Designing an antibody Fv against ribosome-binding factor A

Target, ribosome-binding factor A from a Verrucomicrobiota bacterium: MKHRQLRVNELVKRELSAIIAREINFEGVLVSINAVDVTPDLKSAHVFVSILGSATGASVIDKLEAHRSALQAELSRHVVLKYTPHLVFHLDDSIERGSRVLEILNEIDKLDGEGE

Starting Fv: VH: DVQLQESGPSLVKPSQTLSLTCSVTGDSISSGYWSWIRKFPGNRLEYMGYVNSRGDTHYNPSLKSRISITRDTSKNQYYLDLNSVTTEDTATYYCANGPPSYWGQGTLVTVSA VL: DIVLTQSPATLSVTPGNSVSLSCRASQSVEKYLHWYQQKSHESPRLLIKFAKRLESGIPSRFSGSGSGTDFTLSINSVETEDFGMYFCQQDYDPIYTFGGGTKLEIK

In silico complex, binder last:
């Protein structure tokens, strides 16, 4: 993975987290973005979320999907990219997220030797 | 249970500004996305735009030079201003919230000399 | 803009029979197609979200199918309360668009 892609991932994660926290009410459930994976062509962003509270993961994903286009439009006001990425929301399984992080770290090590 | 109610004039003259108010009860407009949608004669619906918690807006490009959506959180109200109207702006105007799951009852605005 | 074309414009049905309403998009909207009902003098009511998911409180006689460009709303055993206008809507793009509507009326 390129340094630019990792920085884009962090920027999108930070900005989207702020937007979601401000605009969407999950009724006593804490929702956090754990990771974002923006595709290299910048056209899609995979957003991994976790929840703390009594709501089901499916209900949280449903509410995020219901606001997807507004979140995308607002993200474009805070993150200047060639494309506004299409958001795809996933409930974060800690095992699945860990596997994805390891894949990303492997790609970084291959590309530019950031194993310091 | 969110309730939205439109208010404003039912008749506006061409070239004037159409101004509407949406009064919201059952939830605070200090967060979320608060939108305007209109239905033309012949049943065509058009999404006009929204305002968010910070006062940021997103407008339909077809209206971008004429539309303004603003809010007053102390009154729990948000507003539509549509400048330089023509008879083609005659429609039923709805305020709405969410994806939108909640709609006002709508108010008919006629643009006529 | 993504154009949504609904057909037929008017559909006459005897209560108890089943119907299907069509919505075709000018380009793929993937699953991001939603169905609304609007009865006379009422605001629109969301029926189906994401092409196939029934909204809470909507009777199970309503169902949705399709993806990409071709979508169908089906009503099994139409009841008298079902008459009115039906609209499809896409939110694949940040600016939503609606279909022209199908009027469901008593035969």
């Amino acid at each position: 993975m390129k340094h630019r892609q990792l920085r884009v991932n962090e920027l999108v994660k930070r900005e989207l987290s702020a937007i979601i926290a401000r605009e969407i009410n999950f009724e006593g459930v804490l929702v956090s973005i754990n990771a974002v994976d923006v595709t290299p062509d910048l056209k899609s962003a995979h957003v991994f979320v976790s929840i703390l509270g009594s709501a089901t993961g499916a209900s949280v994903i449903d509410k995020l999907e219901a606001h997807r286009s507004a979140l995308q439009a607002e993200l474009s006001r805070h993150v200047v990219l060639k494309y506004t990425p299409h958001l795809v929301f996933h409930l974060d399984d800690s095992i699945e997220r860990g596997s994805r992080v390891l894949e990303i770290l492997n790609e970084i090590d291959k590309l530019d030797g950031e194993g310091e | 249970d969110v309730q939205l109610q439109e208010s404003g004039p039912s008749l506006v003259k061409p070239s004037q500004t159409l101004s509407l108010t949406c009064s919201v009860t059952g939830d605070s407009i200090s967060s979320g996305y608060w939108s305007w949608i209109r239905k033309f004669p012949g049943n065509r619906l058009e999404y006009m735009g929204y305002v968010n918690s910070r006062g940021d807006t997103h407008y339909n490009p077809s209206l971008k030079s004429r539309i303004s959506i603003t809010r007053d959180t102390s009154k729990n109200q948000y507003y539509l201003d549509l400048n330089s109207v023509t008879t083609e702006d005659t429609a039923t105007y709805y305020c709405a919230n969410g994806p939108p799951s909640y709609w006002g009852q709508g108010t008919l605005v006629t643009v006529s000399a | 803009d993504i154009v949504l074309t609904q057909s037929p414009a008017t559909l006459s049905v005897t209560p108890g029979n089943s119907v299907s309403l069509s919505c075709r998009a000018s380009q793929s909207v993937e699953k991001y197609l939603h169905w609304y009902q609007q009865k006379s003098h009422e605001s629109p009511r969301l029926l189906i979200k994401f092409a196939k998911r029934l909204e809470s409180g909507i009777p199970s006689r309503f169902s949705g199918s399709g993806s990409g460009t071709d979508f169908t709303l089906s009503i099994n055993s139409v009841e008298t309360e079902d008459f009115g206008m039906y609209f499809c809507q896409q939110d694949y793009d940040p600016i939503y668009t609606f279909g022209g509507g199908t009027k469901l009326e008593i035969k």

The site is mostly helical. The heavy chain meets target Arg22, Glu23 and residues from Ala66 to His78, while the light chain meets Asp62, Glu65, Arg68, Ser69 and, on a strand, His86. Numbering is sequential along each chain, with no antibody scheme.

All structures and binding outcomes here are computed predictions, not measurements. Each design makes one substitution in the template, the best sequence so far, and replaces it only if predicted to bind better.

What happens on changing light tyrosine 32 to phenylalanine?

Result: The design is predicted to bind much worse, with no reliable pose. Tyr32 hydrogen-bonds to target Glu65 and rests against Arg68 and His86. Phenylalanine lacks only the hydroxyl, suggesting that this group matters here.

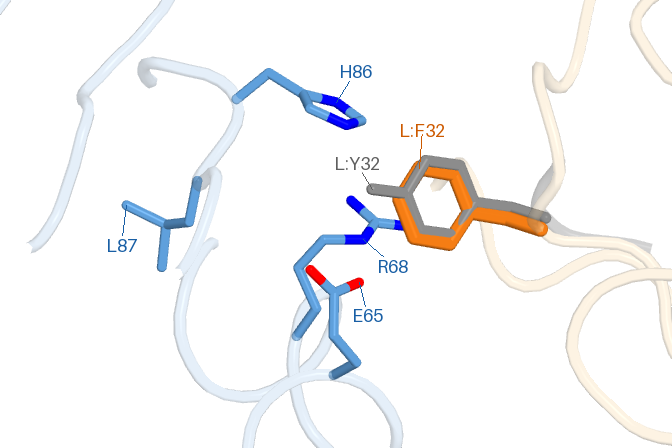
Light tyrosine 32 (gray) to phenylalanine (orange), overlaid on the template pose near target Glu65, Arg68 and His86 (blue). These views use one predicted model apiece and draw its polar contacts as dashes; the text follows the consensus of the predictions, so the two can differ.

What about heavy asparagine 52 to leucine?

Result: Binding is far less likely, by the model, and placement is uncertain. Asn52 lies against target Glu23 and hydrogen-bonds to Glu74. Similar in size but nonpolar, leucine probably suits these acidic neighbors poorly.

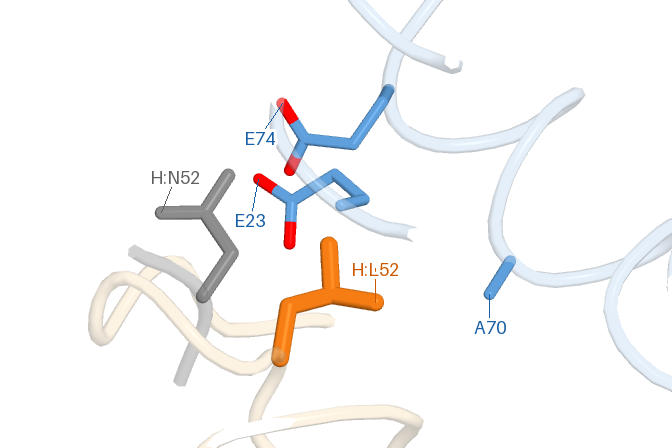
Heavy asparagine 52 to leucine, with target Glu23, Ala70 and Glu74.

How does light tyrosine 92 to asparagine fare?

Result: Predicted binding falls sharply, leaving no dependable pose. Tyr92 packs against target His86, and a small amide probably cannot replace the ring's broad surface.

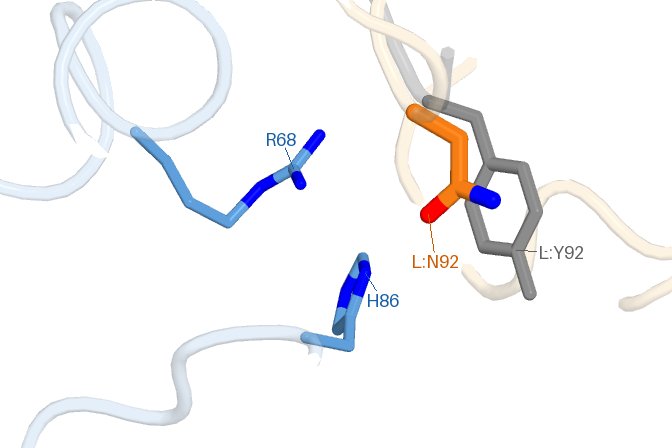
Light tyrosine 92 to asparagine, with target Arg68 and His86.

What follows from heavy asparagine 52 to tyrosine?

Result: The design is about as likely to bind, by the model, and the template stays. The pose changes: instead of contacting target Glu23 and Glu74, Tyr52 hydrogen-bonds to the Ala66 backbone and leans on His67 and Ala70. Unlike leucine, it can still hydrogen-bond, which may help it find another arrangement.

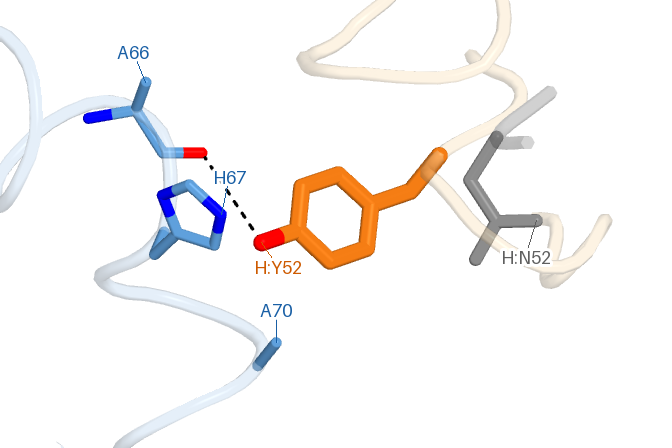
Heavy asparagine 52 to tyrosine, the template overlaid on the new pose, with target Ala66, His67 and Ala70.

And heavy serine 53 to leucine?

Result: Much worse binding is predicted, and the Fv finds no convincing position. Ser53 hydrogen-bonds to target Glu23 through both backbone and side chain. Leucine removes the hydroxyl, and its bulk may disturb the backbone bond too.

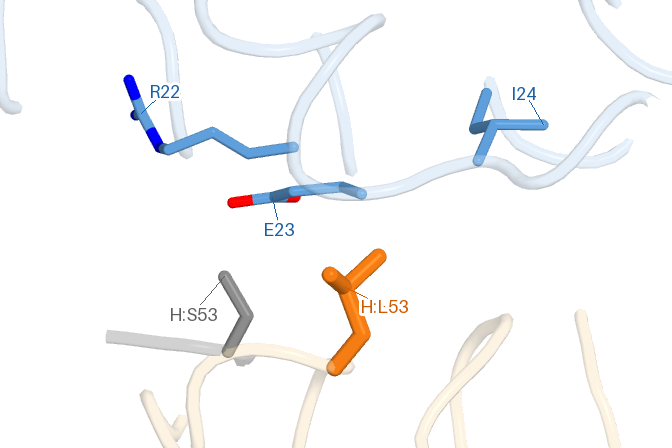
Heavy serine 53 to leucine, with target Arg22, Glu23 and Ile24.

What does light tyrosine 92 to glycine do?

Result: This design is predicted to bind worse, with an uncertain pose. Glycine leaves no side chain to cover target His86 and may loosen the loop. The contacts do not explain why it costs less than asparagine.

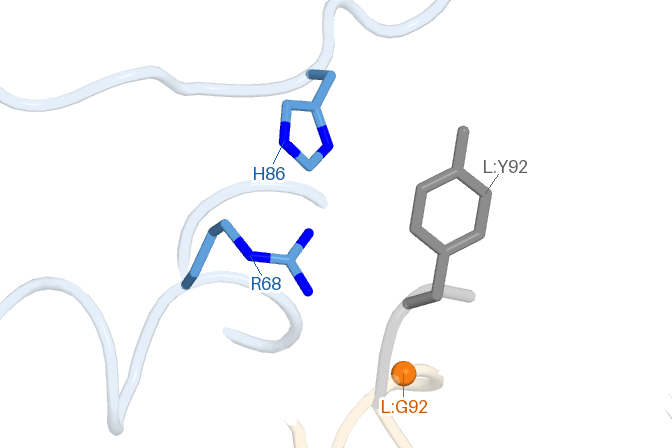
Light tyrosine 92 to glycine, with target Arg68 and His86.

What comes of light tyrosine 32 to lysine?

Result: The model makes binding far less likely and offers no trustworthy pose. Lysine could in principle pair with target Glu65, but it gives up the ring against Arg68 and His86 and may be repelled by Arg68.

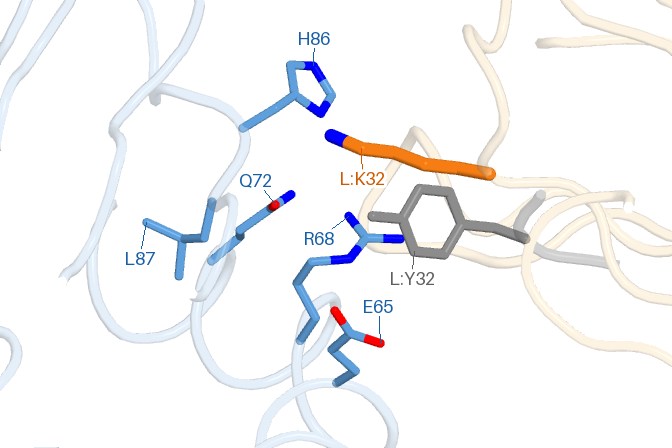
Light tyrosine 32 to lysine, with target Glu65, Arg68 and His86.

How about light tyrosine 92 to arginine?

Result: Predicted binding is worse, and the placement is doubtful. Arginine has a flat end, but its flexibility and charge near target Arg68 may make it a poor substitute for the ring on His86.

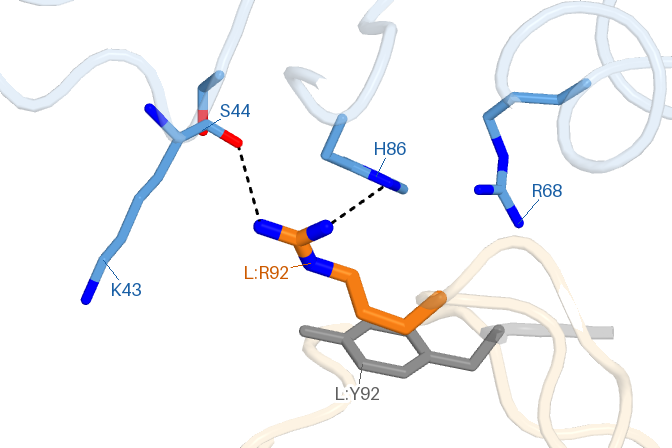
Light tyrosine 92 to arginine, with target Lys43, Ser44, Arg68 and His86.

What is the effect of heavy proline 99 to lysine?

Result: The design is much less likely to bind, by the model, and has no settled pose. Pro99 sits against target Ala66. A compact, rigid residue probably fits this small nonpolar spot better than a long, charged one.

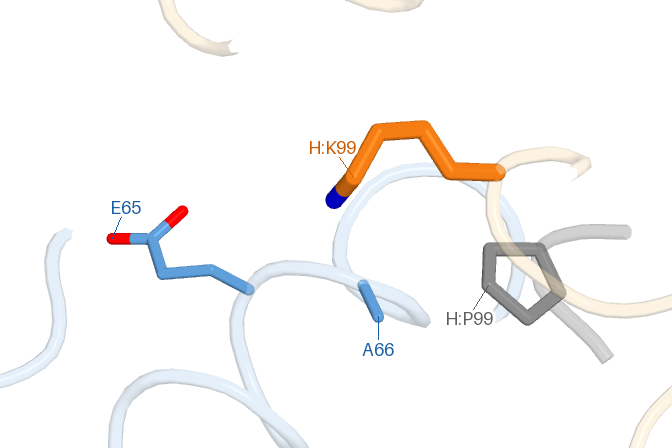
Heavy proline 99 to lysine, with target Glu65 and Ala66.

What happens with light aspartate 93 to glutamate?

Result: Predicted binding is essentially unchanged, so Asp93 stays. Both residues only graze target Ser69, and lengthening the acid adds no useful contact.

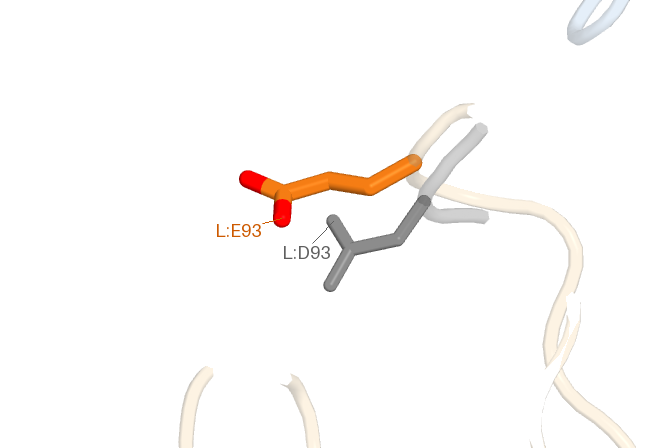
Light aspartate 93 to glutamate, with no target residue near enough to draw.

How does light tyrosine 32 to glutamine turn out?

Result: It is predicted to bind far worse, without a credible pose. Glutamine can hydrogen-bond but has no ring to lay against target Arg68 and His86. Together with phenylalanine and lysine, it suggests that this template needs both ring and hydroxyl.

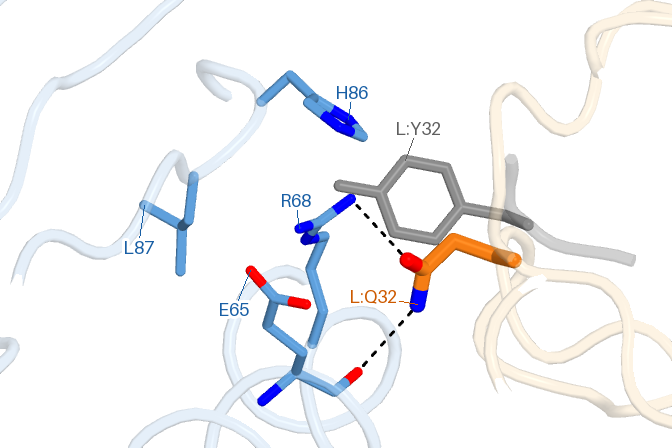
Light tyrosine 32 to glutamine, with target Glu65, Arg68 and His86.

And light tyrosine 96 to glutamate?

Result: Binding becomes much less likely in the model, which cannot place the Fv with confidence. Tyr96 hydrogen-bonds to target Ser69. Glutamate could accept such a bond, but it is shorter and may bury an unpaired charge.

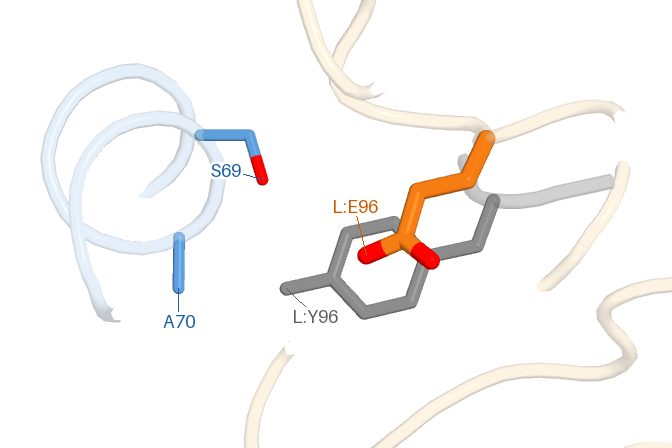
Light tyrosine 96 to glutamate, with target Ser69 and Ala70.

What does light aspartate 91 to tyrosine do?

Result: The design is predicted to bind better and becomes the template. Asp91's salt bridge and backbone hydrogen bond to target Arg68 give way to Tyr91 packing against Ala66. Elsewhere, heavy Ser31 gains a hydrogen bond to the target's Arg22 backbone, light Lys31 a salt bridge to Glu65, and light Tyr32 a hydrogen bond to Arg68, while light Tyr96 loses its bond to Ser69. The ring may reseat the interface enough to outweigh the lost charge pair.

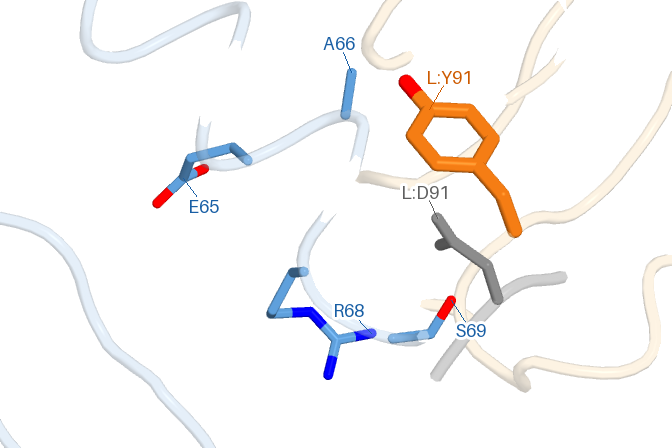
Light aspartate 91 to tyrosine, with target Glu65, Ala66, Arg68 and Ser69.

What about heavy glycine 98 to leucine?

Result: The model expects similar binding, and Gly98 is kept. Glycine hardly reaches target His67, whereas Leu98 makes a backbone hydrogen bond to it. Light Tyr96 regains its bond to target Ser69, but heavy Ser31 loses its bond to Arg22, so the changes may cancel.

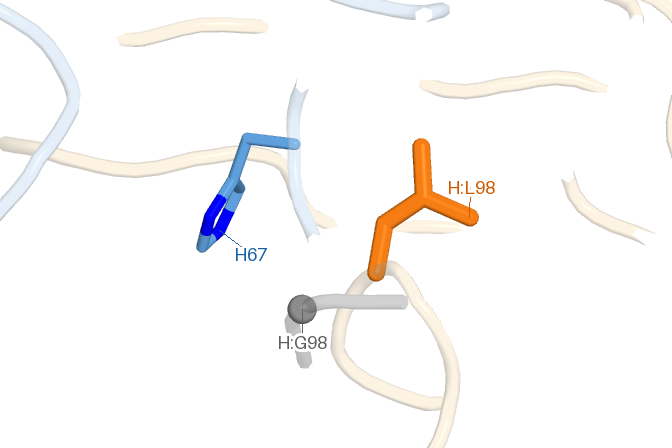
Heavy glycine 98 to leucine, with target His67.

What follows from heavy histidine 58 to leucine?

Result: Binding is more likely, by the model, and Leu58 joins Tyr91 in the template. Both histidine and leucine only brush target Ala73 and Arg77, so the contacts do not explain the gain.

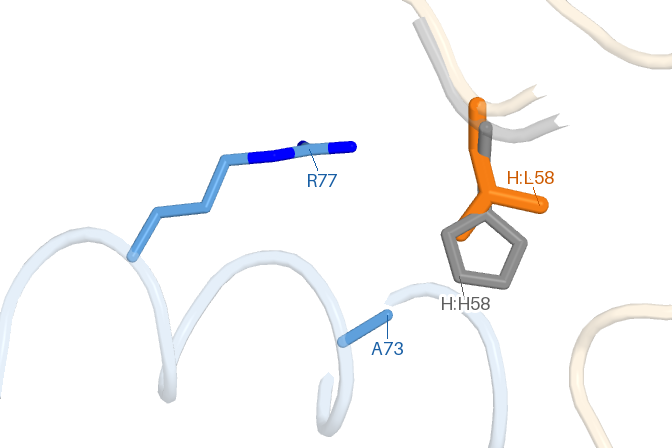
Heavy histidine 58 to leucine, with target Ala73 and Arg77.

How does heavy tyrosine 33 to glutamate fare?

Result: Far worse binding is predicted, and no pose is reliable. Tyr33 packs against target Glu23, His67 and Ala70 and hydrogen-bonds to Glu74. Glutamate removes the ring and brings negative charge close to acidic residues, probably causing repulsion.

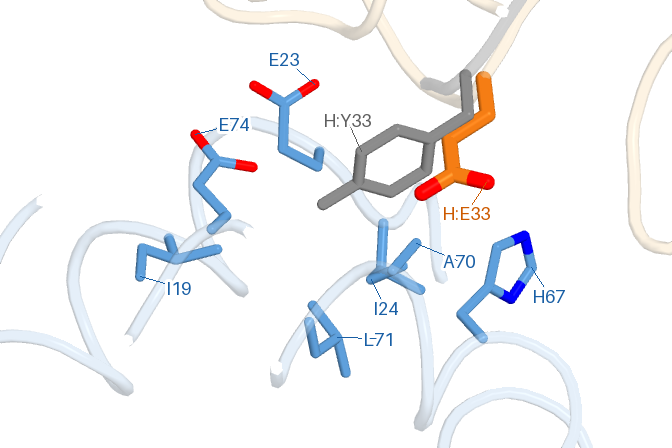
Heavy tyrosine 33 to glutamate, overlaid on the template pose, with target Glu23, His67, Ala70 and Glu74.

And heavy tyrosine 33 to phenylalanine?

Result: This design is predicted to bind better and takes over as the template. Phe33 keeps the ring's packing and now rests against target Glu74 without a hydrogen bond. Heavy Tyr50 gains packing and a hydrogen bond with Glu74, and heavy Asp56 forms a salt bridge with target Arg77. The ring seems to be what matters, and dropping the hydroxyl may free Glu74 for another partner.

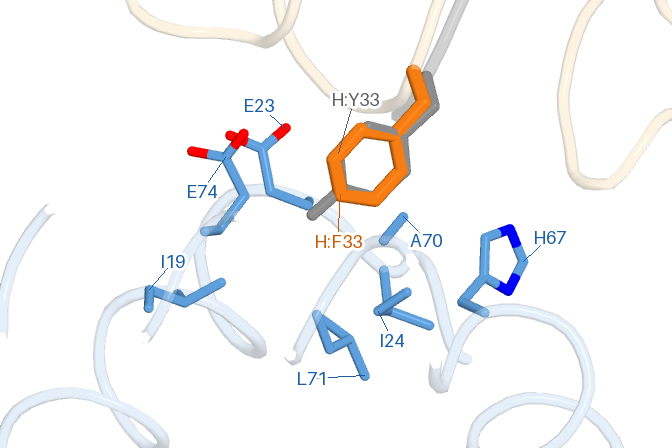
Heavy tyrosine 33 to phenylalanine, with target Glu23, His67, Ala70 and Glu74.

What comes of heavy arginine 54 to glutamine?

Result: Predicted binding stays about level, so Arg54 remains. Glutamine still packs against target Arg22 and removes the close approach of like charges, which suggests that this repulsion costs little.

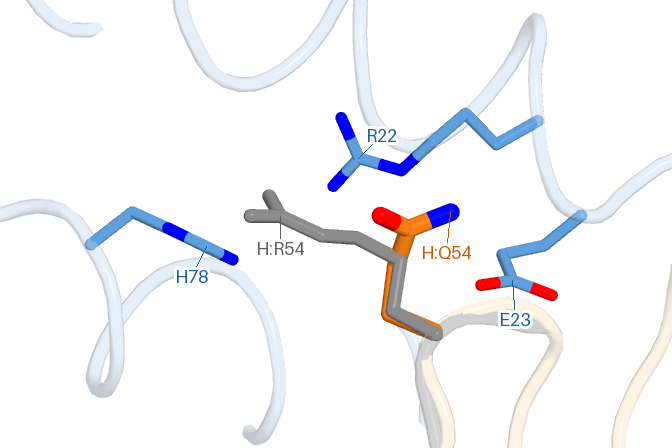
Heavy arginine 54 to glutamine, with target Arg22, Glu23 and His78.

The best design carries light aspartate 91 to tyrosine, heavy histidine 58 to leucine and heavy tyrosine 33 to phenylalanine. It is predicted to bind far better than the start, with a confidently modelled interface.

Final Fv: VH: DVQLQESGPSLVKPSQTLSLTCSVTGDSISSGFWSWIRKFPGNRLEYMGYVNSRGDTLYNPSLKSRISITRDTSKNQYYLDLNSVTTEDTATYYCANGPPSYWGQGTLVTVSA VL: DIVLTQSPATLSVTPGNSVSLSCRASQSVEKYLHWYQQKSHESPRLLIKFAKRLESGIPSRFSGSGSGTDFTLSINSVETEDFGMYFCQQYYDPIYTFGGGTKLEIK

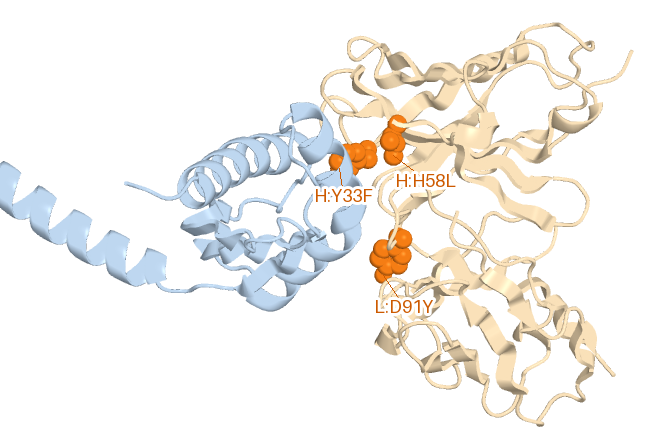
The whole final complex, with the target pale blue, the Fv pale orange and substituted side chains as orange spheres.

What does this target want from a binder? On the heavy chain, the predictions favor phenylalanine at 33, against target Glu23, His67, Ala70 and Glu74, with polar partners nearby: Ser53 for Glu23, and Tyr50 and Asn52 for Glu74. They also favor compact Pro99 against target Ala66 and, for unclear reasons, leucine at 58. Heavy Asp56 and light Lys31 and Arg53 pair with target Arg77, Glu65 and Asp62 respectively, though none was varied.

On the light chain, the predictions favor tyrosine at 32, beside target Glu65 and Arg68, at 92, against His86, and at 91, where it ends up making a backbone hydrogen bond to Ser69. Light 32 was varied only in the starting design, and its hydrogen bonds are absent from the final model.

The predictions argue against removing the rings at light 32 and 92, placing leucine at heavy 52 or 53, or introducing glutamate at heavy 33 or light 96, or lysine at heavy 99. The substitutions tried at light 93 and heavy 54 and 98 make little predicted difference.